The target was DNA polymerase III subunit beta from an unclassified Bacteroidota, or possibly one domain of it. The site combined helices, exposed strand backbone and loops, with acidic residues lying near hydrophobic patches. All structures and outcomes below came from computational prediction and may not reflect real binding.

Target sequence: MDEIYALKHRLERVLPEVELYVFGSRARGDFYPDSDVDLAVVTPAFEEKDELERYDLIRDDLRDVFGATPVDVVLYTPEEFEEGTEAFLPSVIEDEGIRV

Starting binder, a 73-residue minibinder with two main helices: RRSRRFRRRARRYARIYTRIKRPLKRIFLRRLRRILRRLGLLSDDVVRDIYFVFQVPFQRAASAVFDRLLAQP

Modelled complex:
């Protein structure tokens, strides 16, 4: 959890209106050290950007916080998260996610 | 759209998704590191960037499948 709070603070410096969610096994209370980190980043800064462009905005912060460990992350605009055509992941995040 | 039945099915699919993804991620990273080592390209930066290239489309494709299942009565 300390790494996740560190990531939130870094993202807040560079991204407008950023929300960070933890979901999946860690949000459900799985505390094993080998549990994957599943993250959702929501910010208007992702508007009009494809997935690689969105990643470029956060890749250095992910590296600095998580080091060699690849994390699972989904990148949404607020519109995509709230009113997009995807139902599954936003509903999982809304149901079991932890807003950081 | 967010009925009690919908939310129950989504929670079940989320658990299935985790059970499928976890071993696939482990296998993918092991194979990726092996290939990169053989090519002399192994580094944490390269592994991280390539993993991102594959994991987001994978999650979106899996999500699309579960969306179709959730749309069924």

R7Q, in the binder's first helix, probably left predicted binding about as tight as in the starting design. Arg7 had only grazed target Asp95, and glutamine rested against it, while binder Asp67 lost a hydrogen bond to the backbone of target Ala87. The starting design remained the current lead.

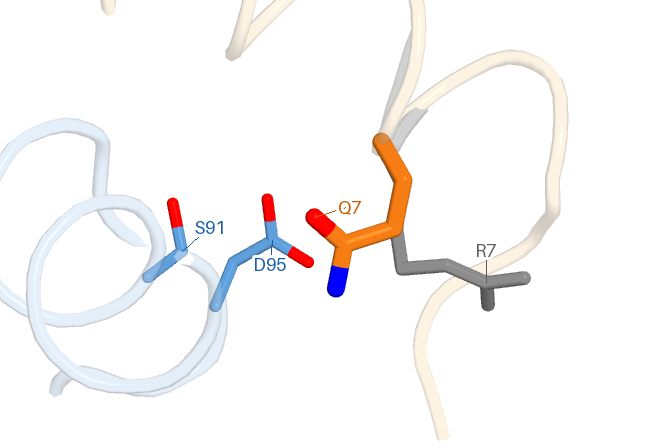
R7Q beside target Ser91 and Asp95, with the old side chain in gray, the new in orange and target residues in blue. Here and below, any dashes link polar atoms that lie close in one sampled model; some don't hold up in repeat predictions, and the text doesn't count them.

The combination F6W, T18S and R48H improved predicted affinity and became the current lead. The larger Trp6 packed against target Ala87 and Ser91, which phenylalanine had scarcely reached, and Ser18 preserved the hydrogen bond to target Arg28. In the second helix, His48 kept arginine's contacts with target Arg63 and Gly67 and added Pro70 and Tyr55. Fuller packing may have helped, although no mutation could be credited individually.

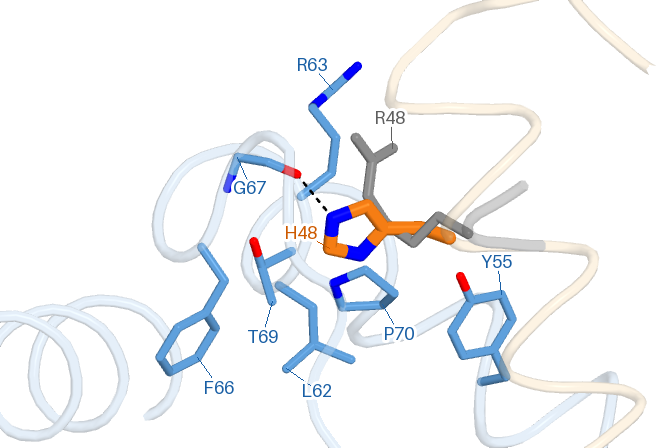
R48H with target Tyr55, Arg63, Gly67 and Pro70.

The R33L, D49S, D67S variant was expected to bind far less tightly than the current lead, and was discarded. It could not be placed reliably on the target. Binder Arg33 had hydrogen-bonded to the backbone of target Ala68, binder Asp49 to target Tyr55 while pairing with Arg59, and binder Asp67 to the target backbone at Ala87 and Phe88. Disturbing these polar anchors together was a plausible cause.

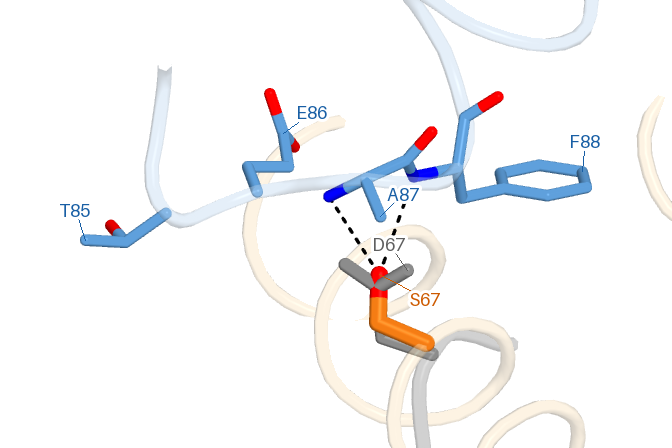
D67S near target Glu86, Ala87 and Phe88.

According to the model, A10E with V56L likely had little effect on binding, and the current lead stood. Glu10 exchanged alanine's contact with target Phe88 for Ser91 and Val92, hydrogen-bonding to the serine but bringing negative charge near target Asp95. Leu56 retained target Glu51 and reached Val74. Binder Trp6 lost its packing and Arg11 its salt bridge, so gains and losses may have cancelled.

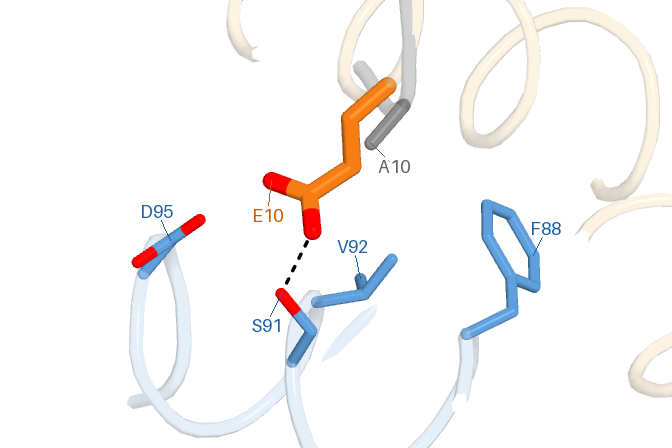
A10E with target Phe88, Ser91, Val92 and Asp95.

As modelled, R33Q probably left the binder holding the target less tightly, and was not kept. The shorter glutamine lost arginine's hydrogen bond to the backbone of target Ala68, and binder Trp6, Ser18 and Arg26 also lost contacts. This isolated change suggested that arginine's reach mattered here, consistent with the earlier variant containing R33L.

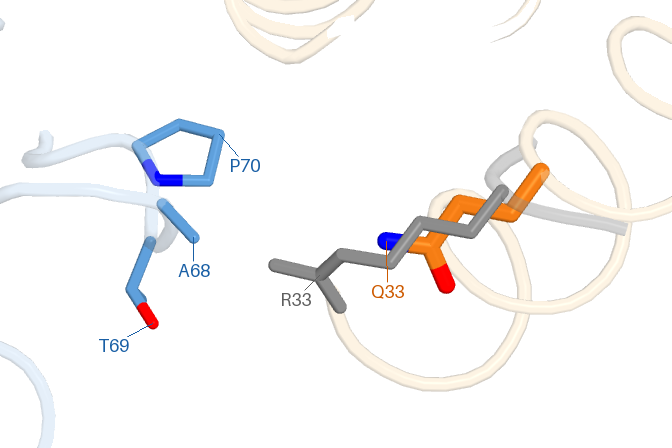
R33Q beside target Ala68, Thr69 and Pro70.

For A10L with R31I, predicted affinity rose, and both mutations were carried forward. Where alanine had touched only target Phe88, Leu10 also packed against Ser91, Val92 and Asp95, without the charge that glutamate had brought. Binder Tyr17 and Gln59 gained contacts, while position 31 made no lasting contact in either form. Leucine filling a partly hydrophobic patch was the likelier explanation, though it was not tested alone.

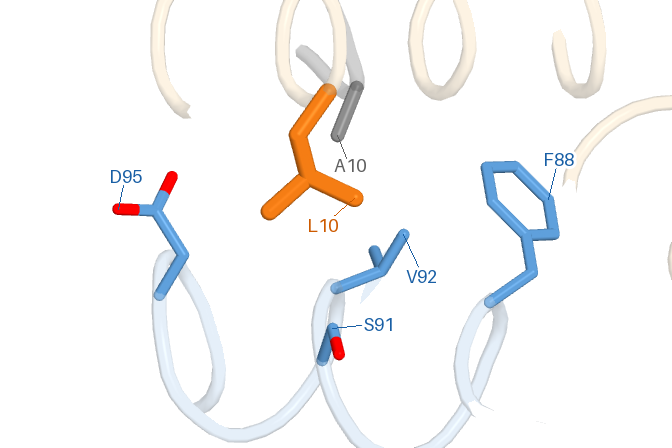
A10L with target Phe88, Ser91, Val92 and Asp95.

Taken alone, the P57A variant was predicted to bind more tightly than the current lead, which it replaced. Neither residue contacted the target steadily, so contacts did not explain the gain. Proline lacks the amide hydrogen needed for regular helical hydrogen bonding, and alanine may have steadied the second helix.

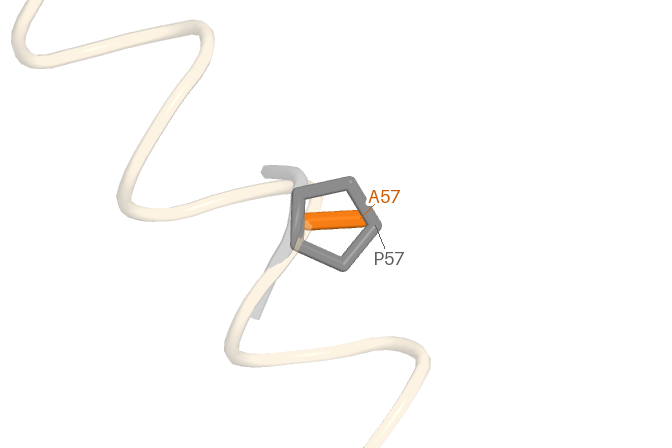
P57A, with no target residue close enough to be drawn.

The model indicated that R2D, V56A and R60S together likely left binding unchanged, and they were not adopted. Asp2, in the binder's N-terminal loop, lost arginine's salt bridge to target Glu94, and the smaller Ala56 and Ser60 drew back from target Glu51. These contacts appeared dispensable, although a new salt bridge from binder Arg7 to target Asp95 may have compensated.

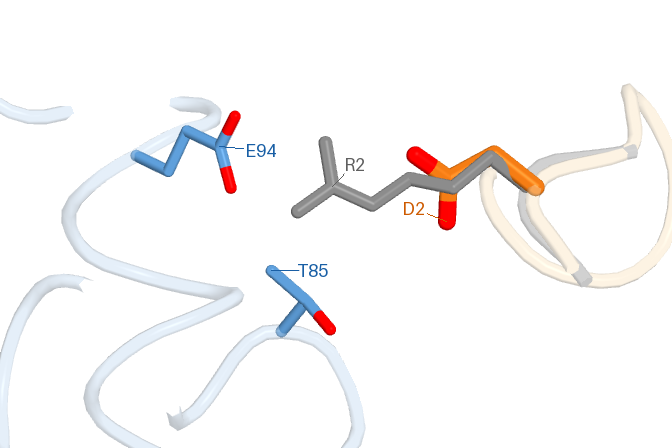
R2D near target Thr85 and Glu94.

R11K probably left computed binding just as tight, so the current lead was retained. Lysine, also long and positively charged, reproduced arginine's packing and salt bridge with target Asp95.

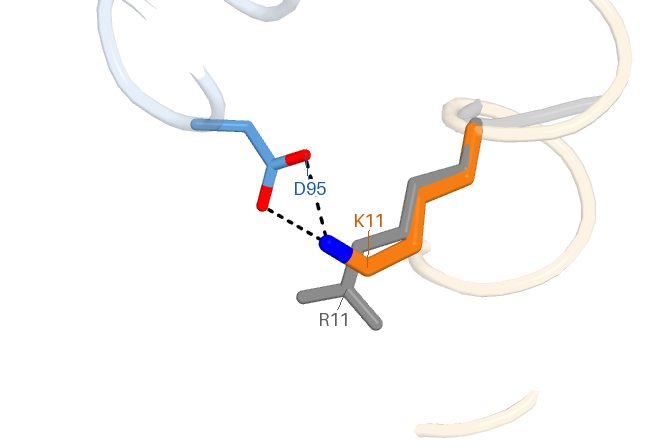
R11K beside target Asp95.

D44F with D49G left predicted affinity as it was, and neither was kept. Phe44 extended the packing from target Ala68 to Arg63 and Gly67, whereas Gly49 gave up the hydrogen bonds to target Tyr55 and the salt bridge to Arg59. Binder Asp49 was thus not essential here, though the aromatic ring may have offset its loss.

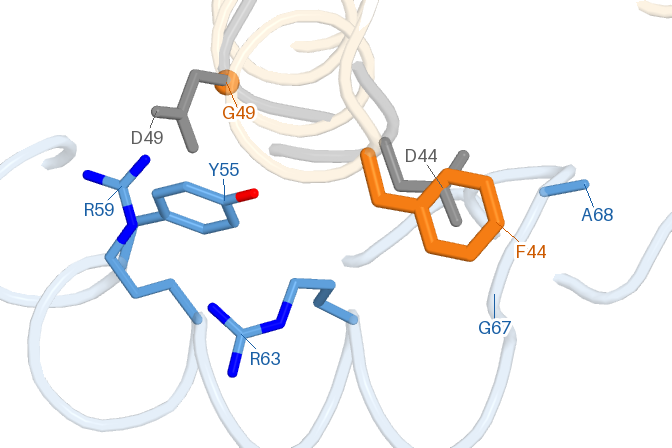
D44F and D49G with target Tyr55, Arg59, Arg63, Gly67 and Ala68.

The A14D, Q59E, L70N variant was predicted to bind much more weakly than the current lead, and was set aside. Asp14 placed a charge against target Phe88 and Val92, near Glu96. Glu59 lost glutamine's hydrogen bond to the backbone of target Val73 and approached Asp72, while Asn70 lost leucine's packing on target Phe88. Charge repulsion and poorer hydrophobic cover may both have contributed.

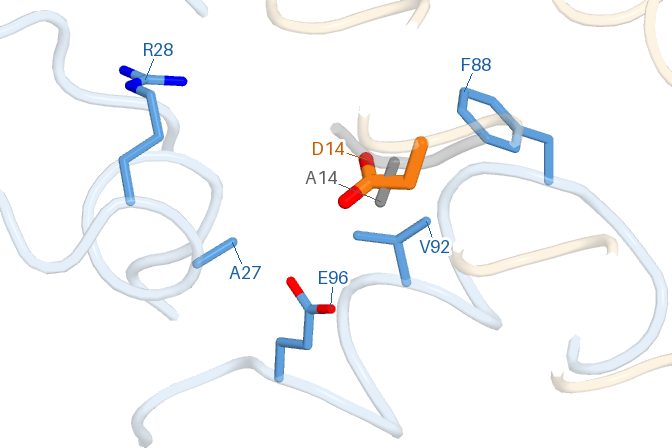
A14D with target Phe88, Val92 and Glu96.

In the model, R15I with Q55I likely made no real difference to binding, and the current lead was unchanged. Ile15 lay against target Arg28 as arginine had. Ile55 still touched target Asp72, but its nonpolar side chain could not hydrogen-bond to the Val73 backbone. Binder Lys25 gained a salt bridge to target Asp36, perhaps balancing that loss.

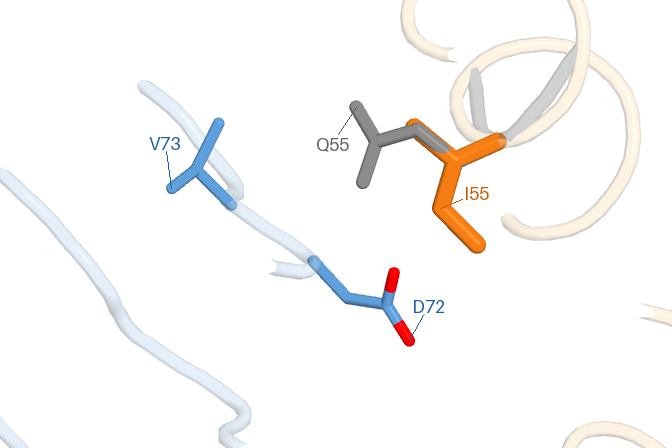
Q55I beside target Asp72 and Val73.

Y13H, L29A and F52W together made predicted binding far weaker, and were dropped. His13 still met target Phe88, but Ala29 no longer reached target Pro70. Binder Phe52 had nestled among target Glu51, Leu52, Tyr55, Val73 and Leu75, whereas tryptophan kept only Tyr55 and Leu75. The larger ring may have fitted poorly, but its effect could not be separated from the others, including the loosening around Pro70.

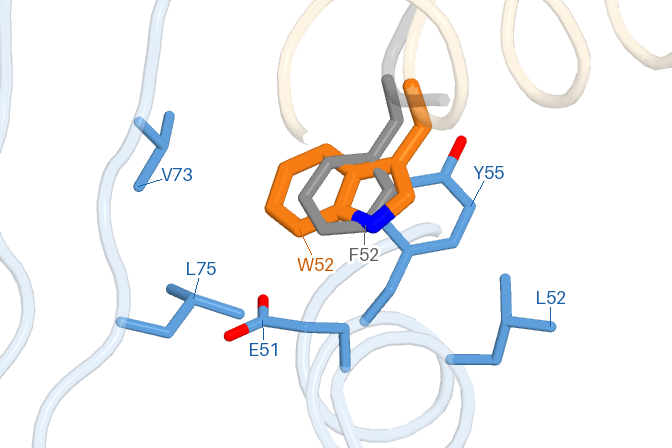
F52W with target Glu51, Leu52, Tyr55, Val73 and Leu75.

For R11Q with R22L, predicted affinity held level, and the current lead stayed. Gln11 replaced the salt bridge to target Asp95 with a hydrogen bond, and Leu22 traded one to target Asp34 for packing on Asp36. Binder Arg7 and Lys21 formed new salt bridges to target Asp95 and Asp36, respectively, suggesting that neighboring basic residues could stand in.

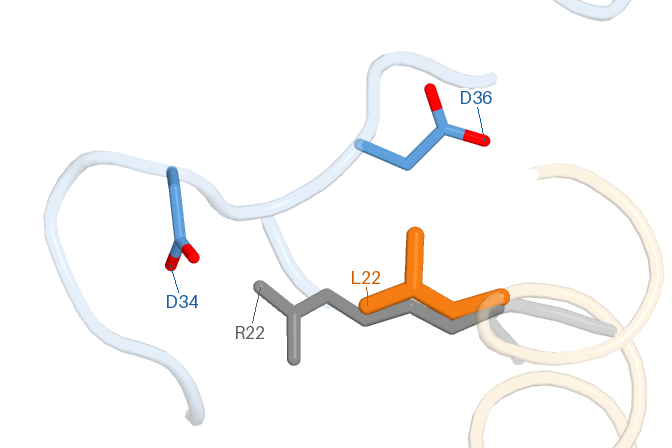
R22L beside target Asp34 and Asp36.

The R11Y, A14W, V56L variant was expected to bind far less tightly than the current lead, and was rejected. Tyr11 packed on target Val92 and Asp95 without the salt bridge, and Leu56 kept target Glu51. Trp14 added target Phe23, Phe88 and Leu89 to alanine's Val92 contact, but binder Arg2, Leu10 and Tyr17 lost contacts. Since V56L and an uncharged residue 11 had been tolerated, crowding by the new rings was a reasonable inference.

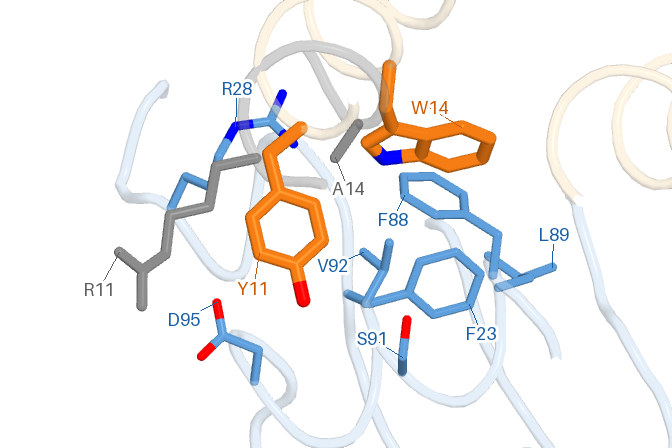
A14W and R11Y with target Phe23, Phe88, Leu89, Val92 and Asp95.

By the model's account, K25P with R60Q likely diminished binding greatly, and the pair was not kept. No reliable binding arrangement emerged. Binder Lys25 had paired with target Asp72 and hydrogen-bonded to the Pro70 backbone, whereas binder Arg60 had only brushed target Glu51 and had been replaced before without harm. Proline was the likelier cause, since it removed the lysine's charge and could distort the first helix.

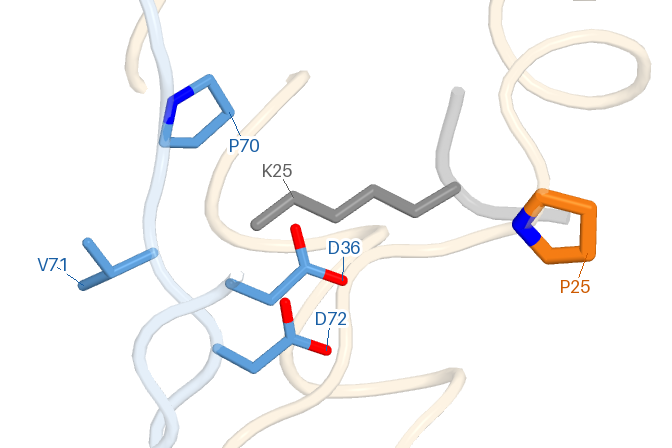
K25P, laid onto the earlier design's pose, with target Asp36, Pro70, Val71 and Asp72.

The best design overall carried F6W, A10L, T18S, R31I, R48H and P57A. It was predicted to bind far better than the starting design, with a confidently modelled interface.

Final binder: RRSRRWRRRLRRYARIYSRIKRPLKRIFLRILRRILRRLGLLSDDVVHDIYFVFQVAFQRAASAVFDRLLAQP

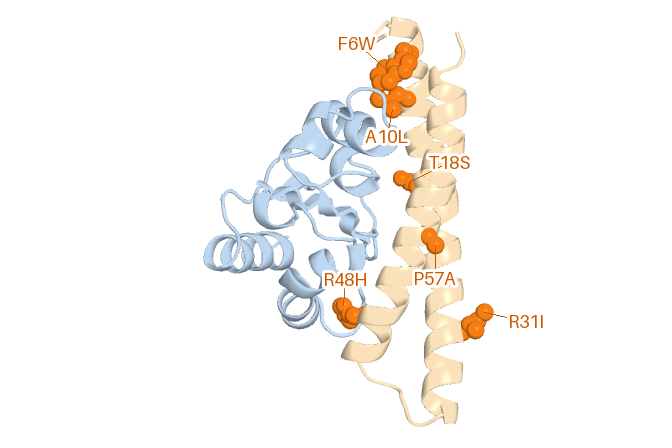
The final complex, with the target in pale blue, the binder in pale orange and side chains differing from the start as orange spheres.

For this target, the predictions favored hydrophobic cover of its Phe88 and Val92 by binder Leu10, Tyr13, Tyr17, Phe66 and Leu70, with a small residue at 14. They also favored binder Phe52 against target Tyr55 and Leu75, and binder Leu29 and His48 against target Pro70, although most of this evidence came from combined mutations or persistent contacts. Polar anchoring came from binder Lys21 and Lys25 at target Asp72, and from binder Arg33, Gln59 and Asp67 at exposed target backbone. Binder positions 2, 7, 11, 56 and 60 appeared more forgiving. The predictions argued against proline within the helices, shortening Arg33, larger rings at 14 or 52, and acidic side chains at 14 or 59 facing the target's own acids.